The binder covered a surface of short helical segments and adjoining loops on a TssQ family T6SS-associated lipoprotein from Ottowia. It was a nanobody, with three variable loops (CDR1 to CDR3) on a supporting framework. All structures and outcomes were computed, and none was confirmed by experiment.

Target sequence: MYAEGLRLYRAGRYDEAIARFAAVQAPTALRVQALKHTAFSYCVTNRLPSCQRAFQDALALAPGFRLSKAERGHPVWGPVFDKALLQSQPARRRR

Starting design: QVQLVESGGGLVQAGGSLRLSCAASGFTISGSDSYWYRQAPGKEREWVAAILGSGGDIRYADSVKGRFTISRDNAKNTVYLQMNSLKPEDTAVYYCNVFVRLSNGLKRGYWGQGTQVTVSA

The predicted pose of the binder on its target:
């Protein structure tokens, strides 16, 4: 299911990819990657609240999850990931 | 039918320039989110540049900032990538990726087939 979701994602078939990624529930590391690509698919198709929720779900499962340097710079999902990351962390002192 | 066709790739010496084109047919690129990506052999596809929406929001990856310029010619329905000061590490297949707004507010995305850029030392 993950490999099929990834194939659909790379073919630009984003809604079909999301459906396949939703079926990926284990192991946790694979579920996190499925949620990442779910977020990417939502973001580039202009479903920003769903994109943010998918990133939040990934961070809830794996608090150490981060986008790679090549992924983080993306102008659409990069800022959405940053927002999800800030909301998943305890408030920090500015000093 | 919707199609994106990249062109303008080739072999160039380090320090040289190339201009890539991505010609769209079957939809209007005005108001689209248009991206260039690249993929070197054995590496992940990476984002390079974006021109978003009406064209006032332009972004570049750090690795190309100051050397590459993305632009859009709505009359020719084409997205361009001007690549100056090329380096061997810029060698890759370059892909055009365009998202158009649908009437329901969602976006649909399309990919071109890619054009090879090779930069020799």
């Amino acid at each position: 299911m993950y490999a099929e979701g990834l194939r659909l994602y790379r073919a630009g078939r984003y809604d079909e990819a999301i459906a396949r990624f939703a079926a990926v529930q284990a192991p946790t590391a694979l579920r996190v990657q499925a949620l990442k690509h779910t977020a990417f698919s939502y973001c580039v198709t202009n479903r920003l609240p769903s994109c943010q929720r998918a990133f939040q779900d990934a961070l809830a499962l794996a608090p150490g999850f981060r986008l790679s340097k090549a992924e983080r710079g993306h102008p659409v999902w990069g800022p959405v990931f940053d927002k999800a990351l800030l909301q998943s962390q305890p408030a920090r002192r500015r000093r | 039918q919707v199609q994106l066709v990249e062109s303008g790739g080739g072999l160039v010496q380090a320090g040289g320039s190339l201009r890539l084109s991505c010609a769209a047919s079957g939809f209007t690129i005005s108001g689209s989110d248009s991206y260039w990506y690249r993929q070197a052999p054995g590496k992940e596809r990476e984002w390079v540049a974006a021109i978003l929406g009406s064209g006032g929001d332009i972004r570049y990856a750090d690795s190309v900032k100051g050397r590459f310029t993305i632009s859009r010619d709505n009359a020719k329905n084409t997205v361009y990538l001007q690549m100056n000061s090329l380096k061997p590490e810029d060698t890759a297949v370059y892909y055009c990726n365009v998202f158009v707004r649908l009437s329901n507010g969602l976006k649909r995305g399309y990919w071109g087939q890619g054009t090879q850029v090779t930069v020799s030392a």

Numbering runs sequentially along each chain, without an antibody scheme. Initially, binder Tyr35, Tyr37, Trp47, Leu52 and Arg59 gathered around the target loop from Gly73 to Pro75, while CDR3 met target Tyr14 and the stretch from Val44 to Arg47.

## Step 1: R59K

Following R59K, the complex showed improved predicted binding, and the mutation was kept. Lysine at this CDR2 position lay against target Pro75, as arginine had. Elsewhere, binder Tyr37 gained packing with target His74, Glu44 a hydrogen bond to target Ser68, and Glu46 contact with target Ala70. The smaller side chain may have let the framework settle closer.

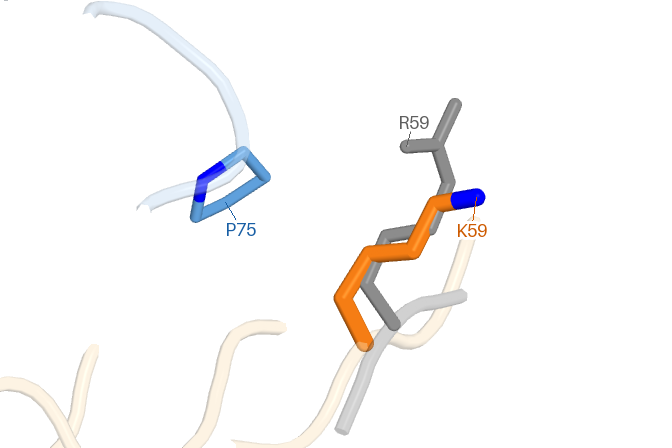
R59K beside target Pro75, with the old side chain gray, the new one orange and the target blue. In every panel, a dashed line is a polar contact in that particular model; the text counts only contacts that most of the models share.

## Step 2: K107Y

Benchmarked against the best design so far, K107Y ranked far lower for predicted binding. In CDR3, Lys107 had formed a backbone hydrogen bond with target Thr45 and rested against Thr45 and Asn46. The variant could not be placed reliably, perhaps because a rigid ring did not suit the loop as it then stood.

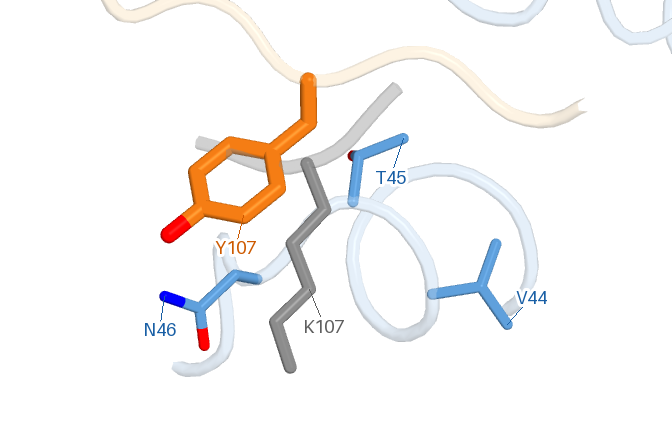
K107Y overlaid on the earlier pose, with target Val44, Thr45 and Asn46.

## Step 3: R108F

Predicted binding strength for R108F seemed far lower than for the best design so far. Arg108 in CDR3 had no stable partner on the target and the variant's placement was uncertain, so contacts did not explain the loss.

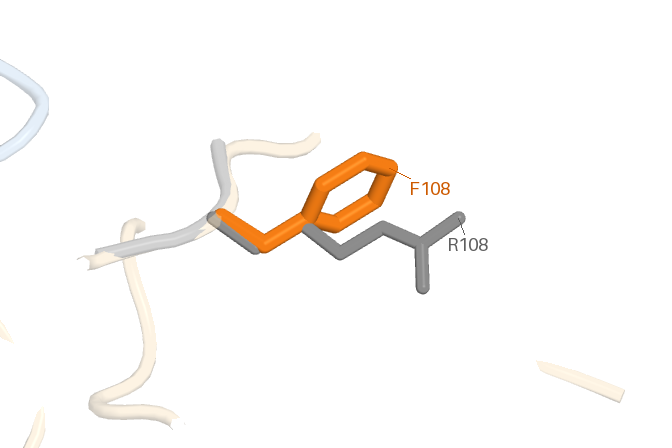
R108F, with no target residue near enough to draw.

## Step 4: N97K+L106N

When N97K+L106N was assessed, the binder was predicted to greatly underperform the best design so far. In CDR3, Asn97 had only grazed target Tyr14, while Leu106 leaned on target Arg47. No dependable arrangement emerged; the added charge, the lost hydrophobic side chain or both could have been responsible.

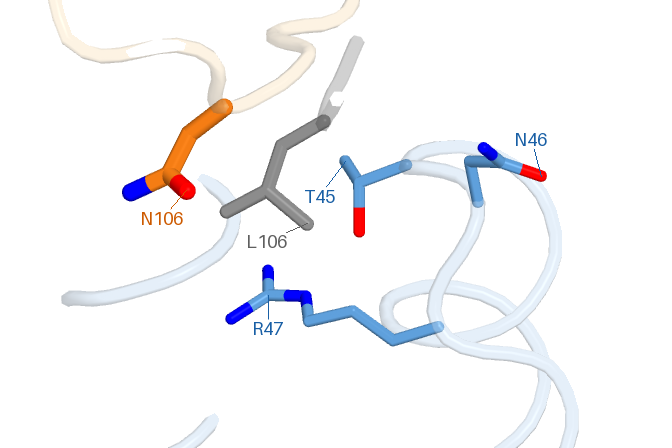
L106N overlaid on the earlier pose, with target Thr45, Asn46 and Arg47.

## Step 5: G109L

According to the model, G109L likely diminished binding sharply. Gly109 in CDR3 had brushed target Gly12 and Tyr14. With leucine the complex was poorly defined, suggesting a need for glycine's small size or backbone freedom.

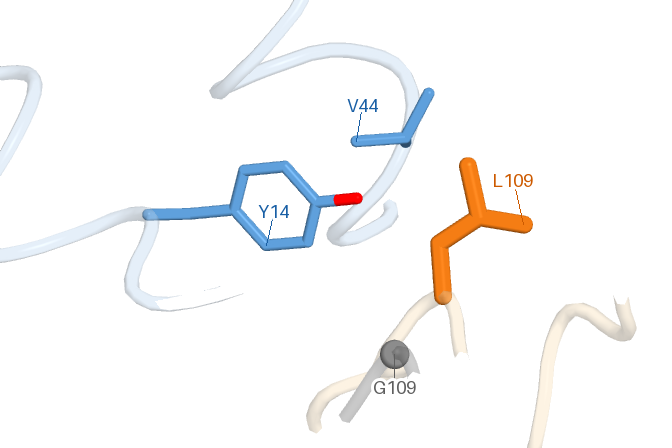
G109L with target Tyr14 and Val44.

## Step 6: K107Y+G109I

Following K107Y+G109I, the complex showed severely impaired predicted binding and no clear geometry. The mutations replaced the CDR3 lysine against target Thr45 and Asn46 and the glycine near target Gly12 and Tyr14. K107Y had already been damaging alone, so any cost of the branched isoleucine could not be separated.

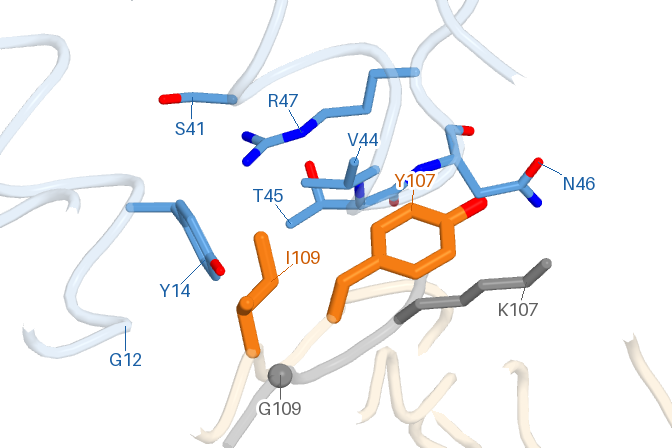
K107Y+G109I overlaid on the earlier pose, with target residues including Gly12, Tyr14 and Thr45.

## Step 7: Y35W+L106P

Against the best design so far, Y35W+L106P ranked much lower for predicted binding. Tyr35 in CDR1 had contacted target His74, and Leu106 in CDR3 target Arg47. Tryptophan may have crowded the histidine, or proline constrained CDR3, but no trustworthy structure was available to distinguish these possibilities.

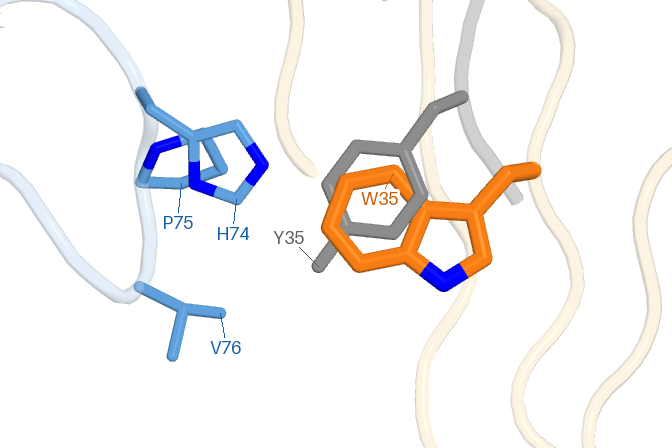
Y35W with target His74, Pro75 and Val76.

## Step 8: G105L

Computed binding strength for G105L seemed far below that of the best design so far. The backbone of Gly105 in CDR3 had hydrogen-bonded to target Asn46. The variant found no settled position, possibly because leucine disfavored the backbone shape behind that bond.

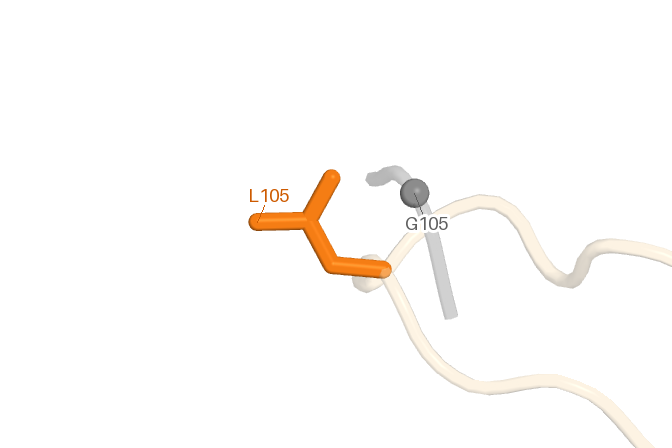
G105L, with no target residue within drawing distance.

## Step 9: Y35H+G105V

Assessed with Y35H+G105V, the binder fell far short of the best design so far in predicted binding. A smaller, more polar ring replaced the tyrosine against target His74, and valine replaced the glycine bonded to target Asn46. The new contacts were uncertain, and neither mutation could be blamed alone.

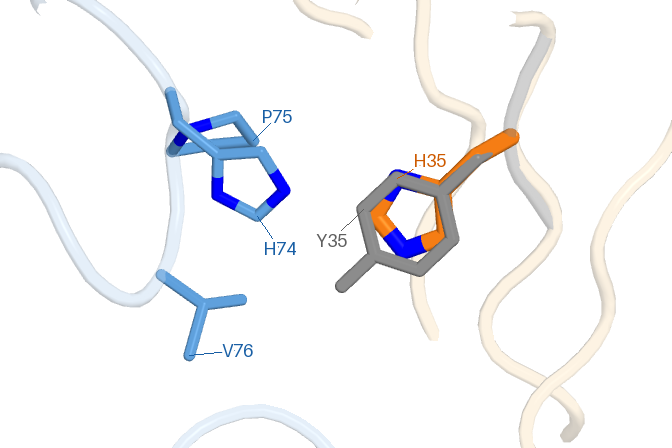
Y35H overlaid on the earlier pose, with target His74, Pro75 and Val76.

## Step 10: Y35F

The model indicated that Y35F likely enhanced binding, and it was carried forward with R59K. Phe35 retained the contact with target His74 and added Val76. Binder Tyr37 also reached target Trp77, and binder Trp47 formed a backbone hydrogen bond with target Ala70. Removing the hydroxyl plausibly suited the ring to the nonpolar valine.

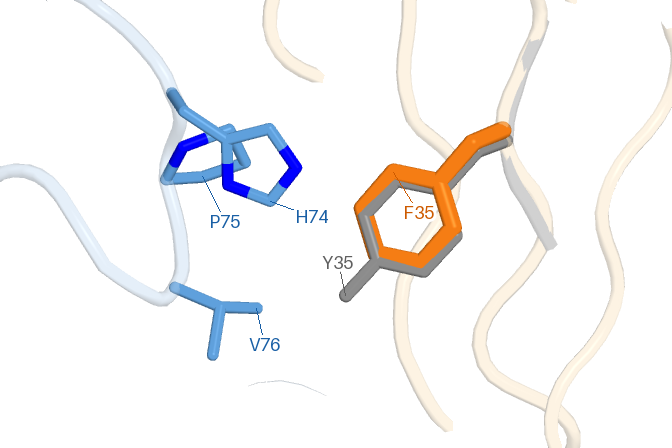
Y35F with target His74, Pro75 and Val76.

## Step 11: D33N

Following D33N, the modelled complex showed greatly impaired binding. The mutation removed a negative charge from CDR1 with little change in size. Asp33 had no persistent target contact at this stage and the variant's orientation was unresolved, leaving the result unexplained.

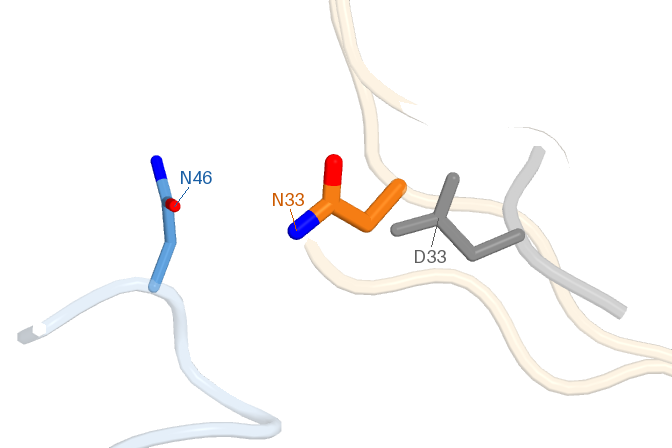
D33N with target Asn46.

## Step 12: F99N+K107Y

Benchmarked against the best design so far, F99N+K107Y ranked higher for predicted binding, and both CDR3 mutations were kept. Phe99 had lain against target Tyr14 and Val44; Asn99 still touched Tyr14 and also hydrogen-bonded to it. At position 107, the backbone hydrogen bond moved from target Thr45 to Asp15, and the packing from target Thr45 and Asn46 to Thr45 and Arg47.

Binder Arg108 now met target Arg13, and binder Gly109 bonded backbone to backbone with target Gly12. The framework lost its recent contacts with target Trp77 and the Ala70 backbone, but also a potentially repulsive approach of binder Arg45 to target Arg10. Because K107Y alone had been harmful, Asn99 or the earlier Phe35 probably allowed a loop arrangement that accommodated tyrosine.

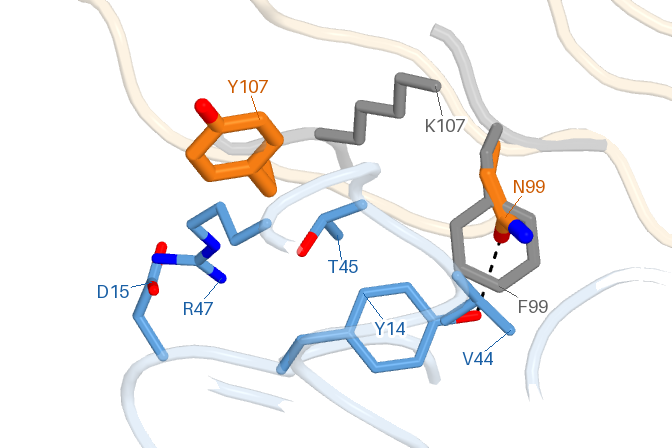
F99N+K107Y, with the old binder overlaid on the new pose beside target Tyr14, Asp15, Val44, Thr45 and Arg47.

## Step 13: F35R

Predicted binding strength for F35R seemed much lower than for the best design so far. A flexible, charged side chain replaced the ring against target His74 and Val76. No convincing complex resulted, consistent with the cost of burying charge on a partly nonpolar patch.

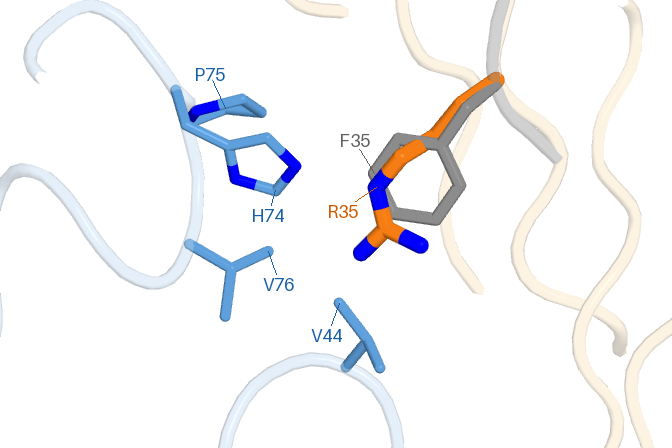
F35R overlaid on the earlier pose, with target Val44, His74, Pro75 and Val76.

## Step 14: Y107R+G109L

When Y107R+G109L was assessed, the binder greatly underperformed the best design so far in predicted binding. Tyr107 had contacted target Asp15, Thr45 and Arg47, and Gly109 had bonded to target Gly12. Arginine might have repelled Arg47, and leucine might have obstructed the backbone bond, although the variant's structure was too uncertain to tell.

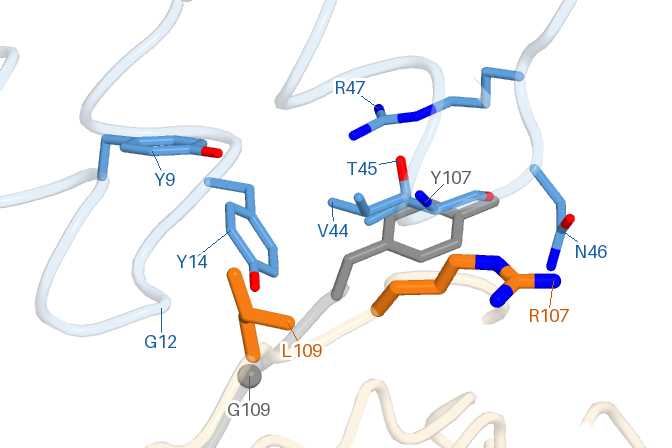
Y107R+G109L overlaid on the earlier pose, with target residues including Gly12, Tyr14, Thr45 and Arg47.

## Step 15: K59R+R108F

According to the model, K59R+R108F likely enhanced binding, and both mutations were retained. The restored Arg59 touched target Pro75, as lysine had. Phe108 kept the contact with target Arg13 and extended to Gly12, while binder Asn99 gained a hydrogen bond to the backbone of target Val44.

An aromatic ring can lie along arginine without the repulsion of a second positive charge. This opportunity was apparently absent in step 3, before position 108 engaged the target. Neither mutation, however, was tested alone in this background.

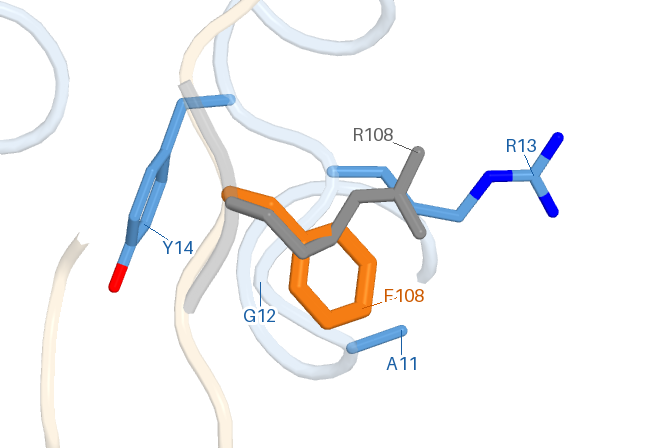
R108F with target Ala11, Gly12, Arg13 and Tyr14.

## Step 16: F35I

Following F35I, the complex showed strongly impaired predicted binding and could not be modelled reliably. Isoleucine preserved hydrophobicity but lacked the flat ring that had met target His74 and Val76, suggesting that shape also mattered.

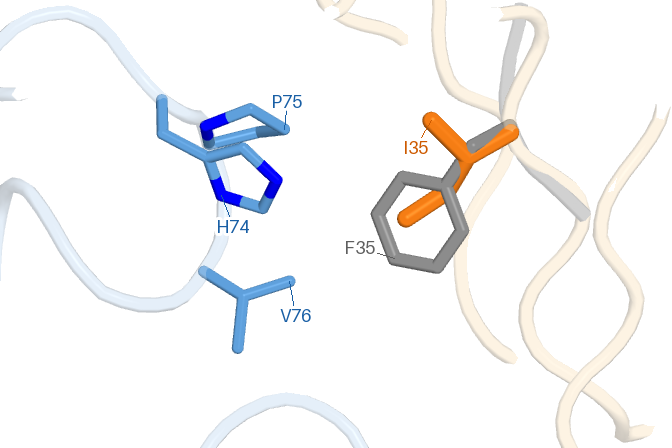
F35I with target His74, Pro75 and Val76.

## The final design and the target's preferences

The best design overall came from step 15 and carried Y35F+F99N+K107Y+R108F. It ranked far above the start for predicted binding, with a confidently modelled interface.

Final design: QVQLVESGGGLVQAGGSLRLSCAASGFTISGSDSFWYRQAPGKEREWVAAILGSGGDIRYADSVKGRFTISRDNAKNTVYLQMNSLKPEDTAVYYCNVNVRLSNGLYFGYWGQGTQVTVSA

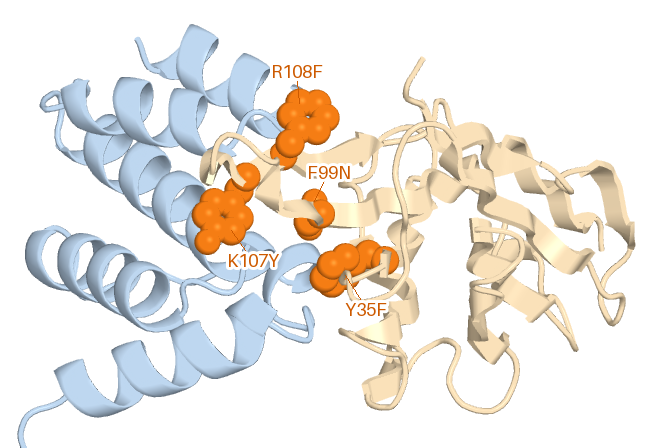
The final complex, with the target pale blue, the binder pale orange and side chains differing from the start as orange spheres.

The predictions favored aromatic binder residues around target Gly73 to Val76: Phe35 against His74 and Val76, Tyr37 hydrogen-bonded to His74, and Trp47 along the loop. Either arginine or lysine at binder position 59 could cover target Pro75. Binder Glu44 bonded to target Ser68, though it remained near the like-charged Glu71.

On the other patch, they favored a small polar Asn99, bonding to target Tyr14 and Val44, together with aromatic Tyr107 against target Thr45 and Arg47 and Phe108 against target Gly12 and Arg13. Binder Gly109, paired with target Gly12, and Asp33, ultimately bonded to target Asn46, were best preserved.

The predictions disfavored charged or aliphatic replacements at binder position 35, neutralizing Asp33, and bulk at Gly105 or Gly109; Leu106 was changed only in unsuccessful pairs. The rings at 107 and 108 were each harmful when first introduced alone, and were favored only in the company of other changes.